Target, protein SprT from Pseudomonas paraeruginosa: MPEHLNARVEACYRQAEDFFQRTFPRPTVSFRLRGQKAGVAHLDENLLRFNPQLYRENREHFLEQTVAHEVAHLIAHQLFGPRIRPHGEEWQLIMRGIYGLPPDRCHTYAVKRRTATRYLYRCHCPEHNDFPFSAQRHNLVAKGRRYYCRRCKATLVFSGEVTRD

Starting design, a 74-residue minibinder: QKEEVEKYKNQLKRLIRKFLKEKDSGEGLSEEEEDKYFSEFSRIFKKFEKAWEEFEEEEEEEEENGDFEPEKNQ

The site has two parts. The binder's two helices cover a hydrophobic patch formed by target Phe19, Phe20, Leu79, Phe80 and Leu93, bordered by Arg83, Glu89 and Arg96. The acidic end of its second helix and a short strand then reach an arginine-rich region around target Arg137 and Arg146 to Arg150. All structures and outcomes here are computed predictions, not laboratory measurements.

Each variant is compared with the baseline, the best design so far. Substitutions always refer to the binder.

## Variant 1: E53L

Binder Glu53, in the second helix, only grazes target Arg96. In the E53L variant, the predicted interaction with the target is preserved. Leucine grazes the same arginine, so the lost charge was probably contributing little. The baseline keeps Glu53.

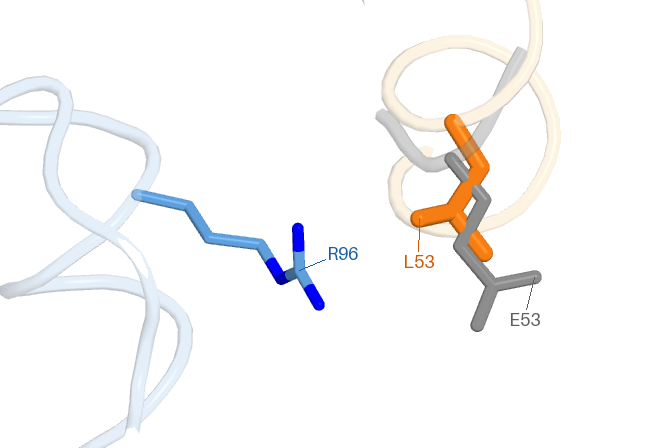
E53L beside target Arg96, with the old side chain gray, the new one orange and target residues blue. Only one of the repeated predictions is pictured each time, with dashes for its possible hydrogen bonds; a bond that most other predictions lack is treated as absent in the text.

## Variant 2: W52Y, E71V

Binder Trp52 rests against target Arg96. Glu71 contacts target Tyr148 and holds Arg146 through a salt bridge and a backbone hydrogen bond. In the prediction, this mutant looks like a wash, and it is set aside. Tyrosine still offers Arg96 an aromatic face. Val71 loses the salt bridge and the Tyr148 contact but keeps the backbone bond, which may matter more.

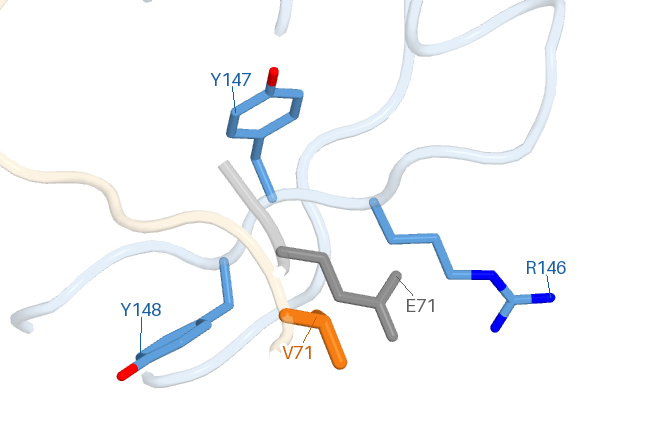
E71V with target Arg146, Tyr147 and Tyr148.

## Variant 3: K13H, E34D, E57R, F68M

Binder Lys13 lies against target Phe19, Glu34 pairs with Arg83, and Glu57 brushes Gln136. Phe68 nestles among target Phe131, Phe133, Arg137, Tyr147 and Leu156. Binding is expected to decrease relative to the baseline, which stands. The variant cannot be placed reliably on the target. Removing a ring from that aromatic pocket is a plausible cause, but any of the four substitutions could contribute.

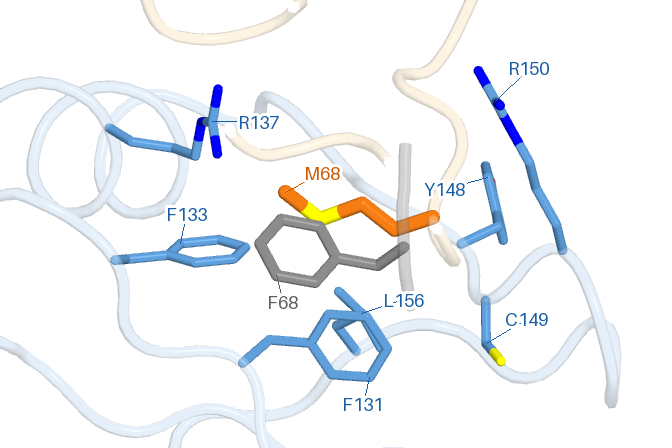
F68M with target Phe131, Phe133, Arg137, Tyr148, Cys149, Arg150 and Leu156.

## Variant 4: D35E

Binder Asp35 forms a salt bridge with target Arg83. The modelled interaction is weakened in the D35E variant, so aspartate stays. No dependable bound structure emerges. Because the charge is unchanged, the likely issue is geometry: an extra methylene may carry the carboxylate beyond its best position.

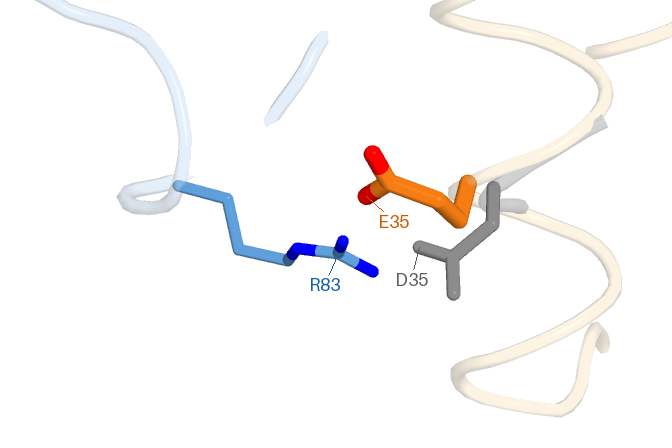
D35E near target Arg83, with the variant laid onto the earlier design's pose.

## Variant 5: K9R, R17I

In the first helix, binder Lys9 touches target Phe19 and hydrogen-bonds to the Gly97 backbone. Arg17 bonds to the backbone of target Phe19 and touches Gln21. This mutant looks like a predicted improvement and becomes the baseline.

Arg9 repeats lysine's contacts. Ile17 gives up the hydrogen bond and lightly meets target Phe19, Phe20 and Gln21, while binder Phe38 gains contact with target Phe80. A nonpolar residue may suit the edge of this patch, though the two substitutions are not separated here.

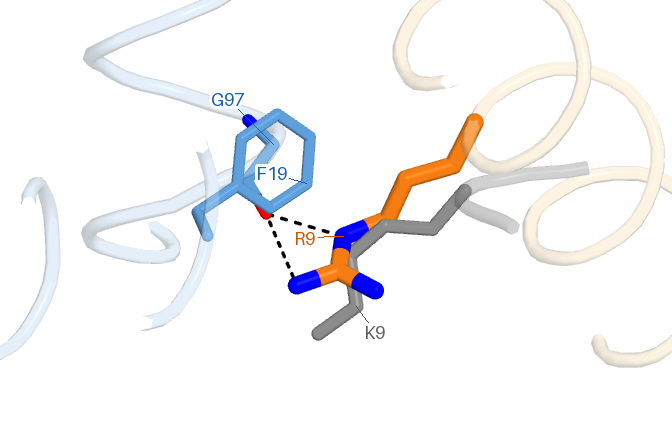
K9R with target Phe19 and Gly97.

## Variant 6: I16T

Binder Ile16 sits against target Phe20 and Phe80. With threonine there, binding is expected to increase, and I16T is carried forward. Thr16 keeps both partners. Neighboring binder Ile17 now settles against target Phe20, while binder Phe19 loses contact with Phe80. The smaller branched side chain may let the helix seat more comfortably.

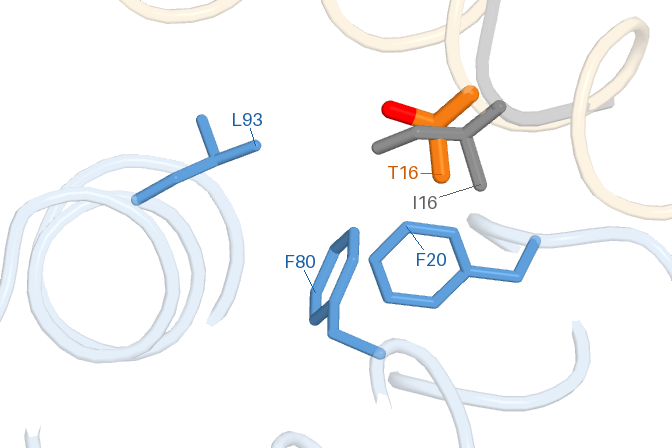
I16T with target Phe20, Phe80 and Leu93.

## Variant 7: R9K, I17F, D35L, E57R

Binder Arg9 contacts target Phe19 and Gly97, Ile17 meets Phe20 and Gln21, Asp35 pairs with Arg83, and Glu57 skims Gln136. The predicted interaction is greatly weakened, and the variant is discarded.

Lys9 keeps arginine's contacts, Phe17 retains only target Phe20, and Arg57 still skims Gln136. Leu35 makes no lasting contact, and binder Phe38 also leaves target Arg83. Losing that salt bridge is a reasonable suspect, as is added positive charge near target Arg137.

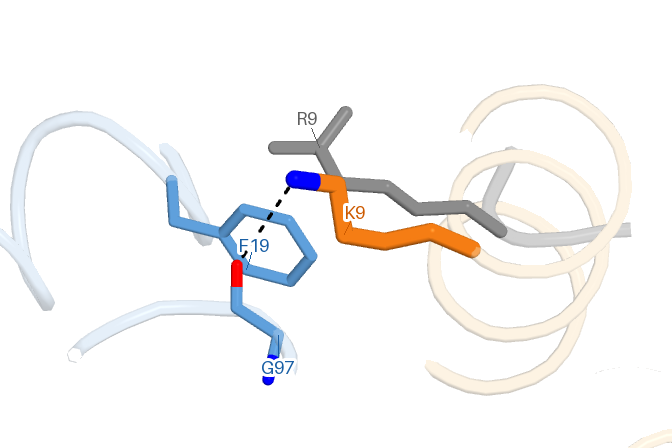
R9K with target Phe19 and Gly97.

## Variant 8: F48H, W52Y, E57S, E64A

Binder Phe48 covers target Leu93 and Arg96, Trp52 also meets Arg96, and Glu57 lightly touches Gln136. Glu64 hydrogen-bonds to target Ser134 and forms a salt bridge with Arg137. As modelled, this mutant looks like a large step backward and is dropped.

Tyr52 stays on Arg96, but His48 has no stable partner. Ser57 merely brushes target Leu140, and Ala64 only grazes Arg137. Since W52Y was tolerated earlier, the lost hydrophobic cover and polar bonds are likelier causes.

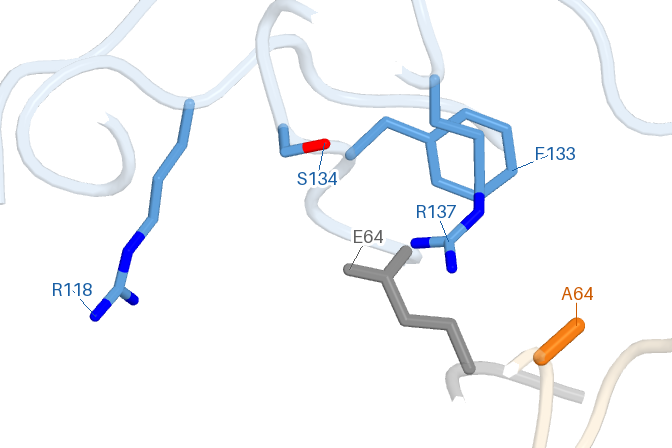
E64A with target Arg118, Phe133, Ser134 and Arg137.

## Variant 9: L20A, F41V, D67E, F68P

Binder Leu20 touches target Arg22 and Leu79, and Phe41 spans Phe80, Glu89, Glu90 and Leu93. Asp67 makes a backbone hydrogen bond with target Arg150, while Phe68 fills the aromatic pocket. Binding is expected to fall sharply, so the baseline is unchanged.

The prediction finds no convincing arrangement for the complex. Three large hydrophobic side chains shrink at once, and proline may distort the strand, so both parts of the interface probably suffer.

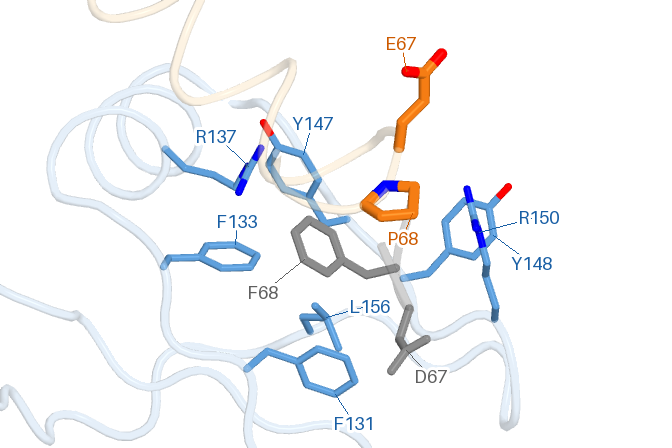
F68P and D67E with target Phe131, Phe133, Arg137, Tyr147, Tyr148, Arg150 and Leu156, the variant laid onto the earlier design's pose.

## Variant 10: L20V, E63R

Binder Leu20 contacts target Arg22 and Leu79, whereas Glu63 has no consistent partner. The computed interaction is strengthened, and both substitutions enter the baseline.

Val20 keeps Leu79 but releases Arg22, Arg63 remains unengaged, and binder Phe19 regains target Phe80. Several polar contacts with target Arg22 and Arg137 disappear. A closer fit of the first helix is possible, but the contacts do not clearly explain the gain.

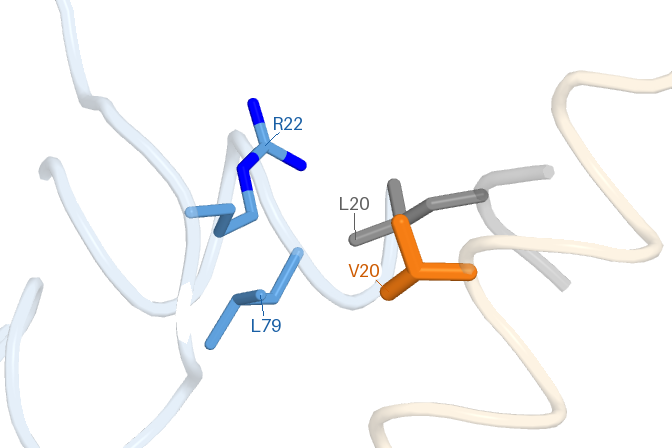
L20V with target Arg22 and Leu79.

## Variant 11: E53L, E60K

Binder Glu53 lies at the fringe of target Arg96 and Leu140, and Glu60 at the fringe of Ser134 and Arg137. This mutant is predicted to be roughly a wash and is not retained. Leu53 grazes Arg96, Lys60 makes no persistent contact, and binder Glu49 picks up a salt bridge with Arg96. Both replaced glutamates seem peripheral enough to spare.

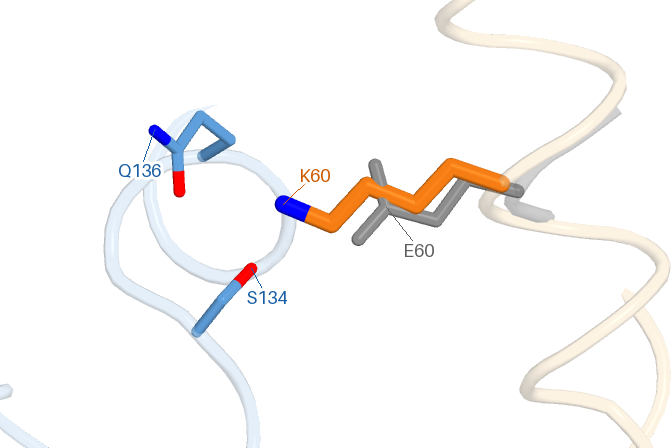
E60K near target Ser134 and Gln136, with the old binder laid onto the new pose.

## Variant 12: L12P, K46N

Binder Leu12 leans on target Leu93, and Lys46 forms a salt bridge with target Glu89. Binding is expected to drop far below that of the baseline, which is kept. No trustworthy pose results. Proline lacks the backbone amide hydrogen a helix needs, and asparagine cannot form a salt bridge, so either could be responsible.

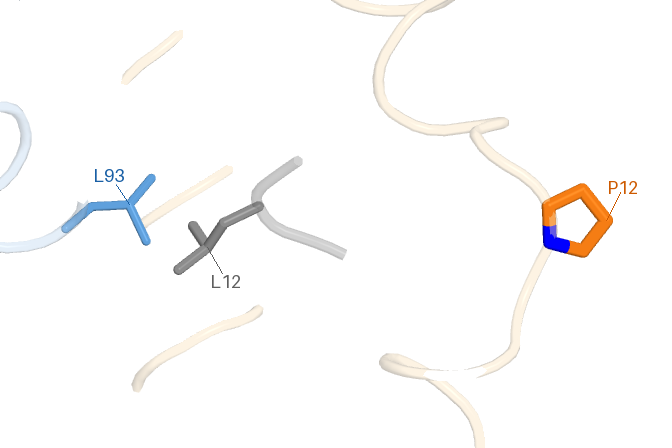
L12P near target Leu93, with the variant laid onto the earlier design's pose.

## Variant 13: R9K, E69K

Binder Arg9 contacts target Phe19 and Gly97. Glu69 pairs its backbone with target Tyr148 and lies against Arg150. The predicted interaction is preserved, and the baseline stays.

Lys9 makes the same contacts, suggesting that either basic residue serves. Lys69 keeps the backbone bond and touches both Tyr148 and Arg150. Strand pairing uses main-chain atoms, which probably explains why a charge reversal is tolerated.

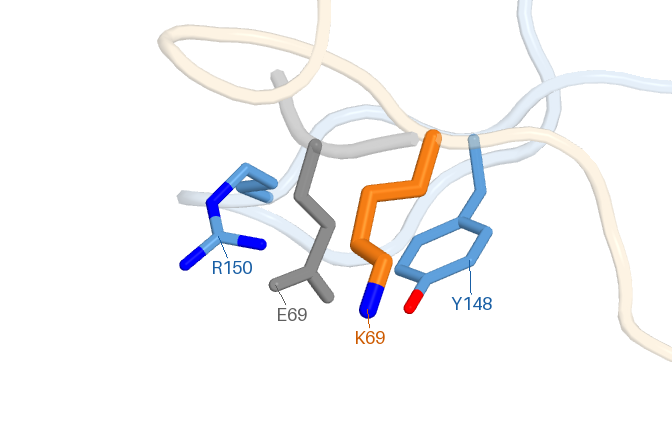
E69K with target Tyr148 and Arg150.

## Variant 14: T16V, E69K

Binder Thr16 contacts target Phe20, Leu79 and Phe80, while Glu69 lies along Tyr148 and Arg150. The modelled mutant looks about even with the baseline and is not adopted.

Valine, close to threonine in shape, keeps the same partners. This suggests that size, more than the hydroxyl, underlies the gain from I16T. Lys69 again keeps its backbone bond, despite sitting near the like charge of Arg150.

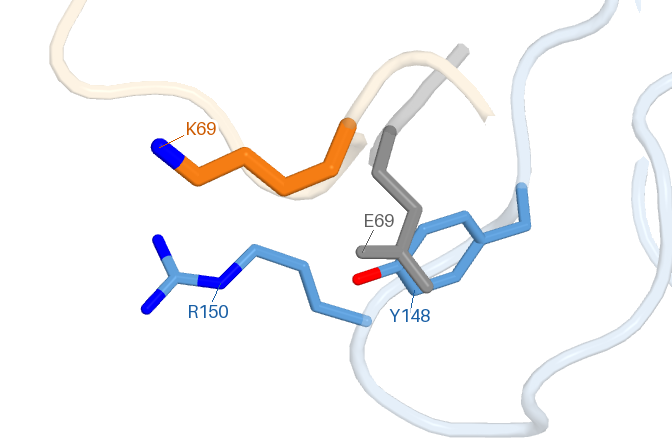
E69K beside target Tyr148 and Arg150.

## Variant 15: R9Y, F45M, E49W, E60Q

Binder Arg9 meets target Phe19 and Gly97, and Phe45 lies across Glu89, Gln92 and Leu93. Glu49 skims target Gln92 and Arg96, and Glu60 skims Ser134 and Arg137. Binding is expected to decrease greatly, and none of these substitutions is kept.

The binder's position becomes uncertain. Tyrosine may fail to reproduce the bond to Gly97, methionine lacks phenylalanine's flat surface, and tryptophan may crowd the interface, but their effects cannot be separated.

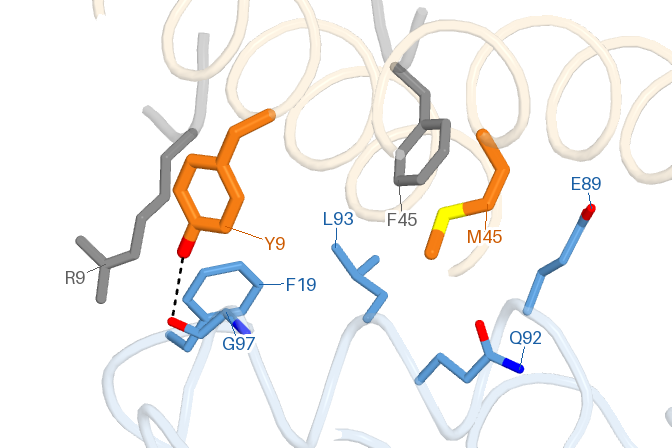
R9Y and F45M with target Phe19, Glu89, Gln92, Leu93 and Gly97.

## Variant 16: W52Y, E53D, E57M, N65G

Binder Trp52 rests on target Arg96, and Glu53 grazes Arg96 and Leu140. In this baseline, Glu57 forms a salt bridge with target Arg137 and a hydrogen bond with Tyr147, while Asn65 has no regular partner. The predicted interaction is strengthened, and all four substitutions are kept.

Tyr52 stays against Arg96, which gains salt bridges from binder Asp53 and Glu56. Met57 lies along target Gln136, Arg137 and Leu140, binder Glu61 now pairs with Arg137, and Gly65 remains free. Better charge pairing and added nonpolar contact probably help, though no single substitution can be credited.

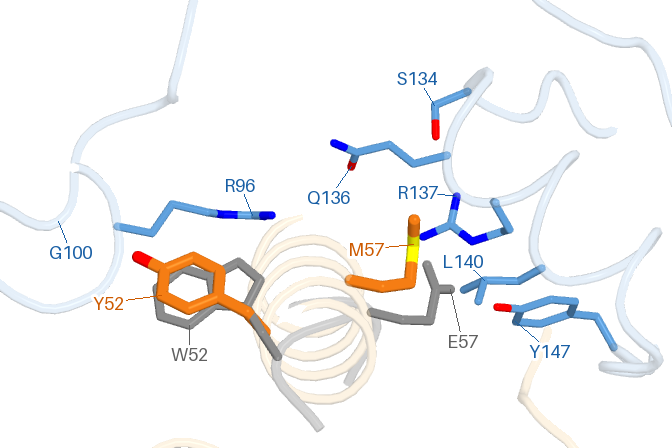
E57M and W52Y with target Arg96, Gly100, Ser134, Gln136, Arg137, Leu140 and Tyr147.

## What the target wants

Variant 16 is the best design overall, with a confidently modelled interface and predicted binding far better than at the start. It carries K9R, I16T, R17I, L20V, W52Y, E53D, E57M, E63R and N65G.

Final design: QKEEVEKYRNQLKRLTIKFVKEKDSGEGLSEEEEDKYFSEFSRIFKKFEKAYDEFEMEEEEEREGGDFEPEKNQ

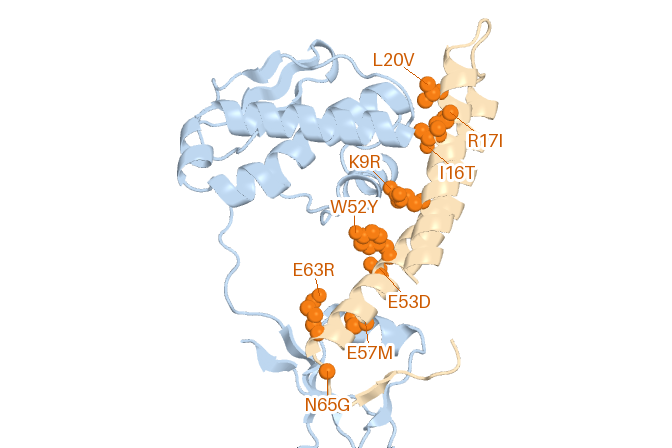
The final complex, with the target pale blue, the binder pale orange and side chains that differ from the start as orange spheres.

Over the hydrophobic patch, the predictions favor compact branched side chains at binder positions 16, 17 and 20, alongside Leu12 and phenylalanines at 38, 41, 45 and 48. Arginine or lysine at 9 reaches the backbone of target Gly97. At the second site, binder Phe68 fills the aromatic pocket and Met57 covers target Leu140. Binder positions 69 and 71 seem to need backbone pairing more than a particular charge.

The favored design also answers the target's charges: binder Glu34 and Asp35 meet Arg83, Asp53 and Glu56 meet Arg96 beside an aromatic residue at 52, Glu61 and Glu64 meet Arg137, and Lys46 meets Glu89.

The predictions argue against replacing Asp35, even with glutamate. On the less direct evidence of combined substitutions, they also disfavor arginine at 57, removing the acid at 64, replacing the interface phenylalanines, and putting proline in the first helix or the strand.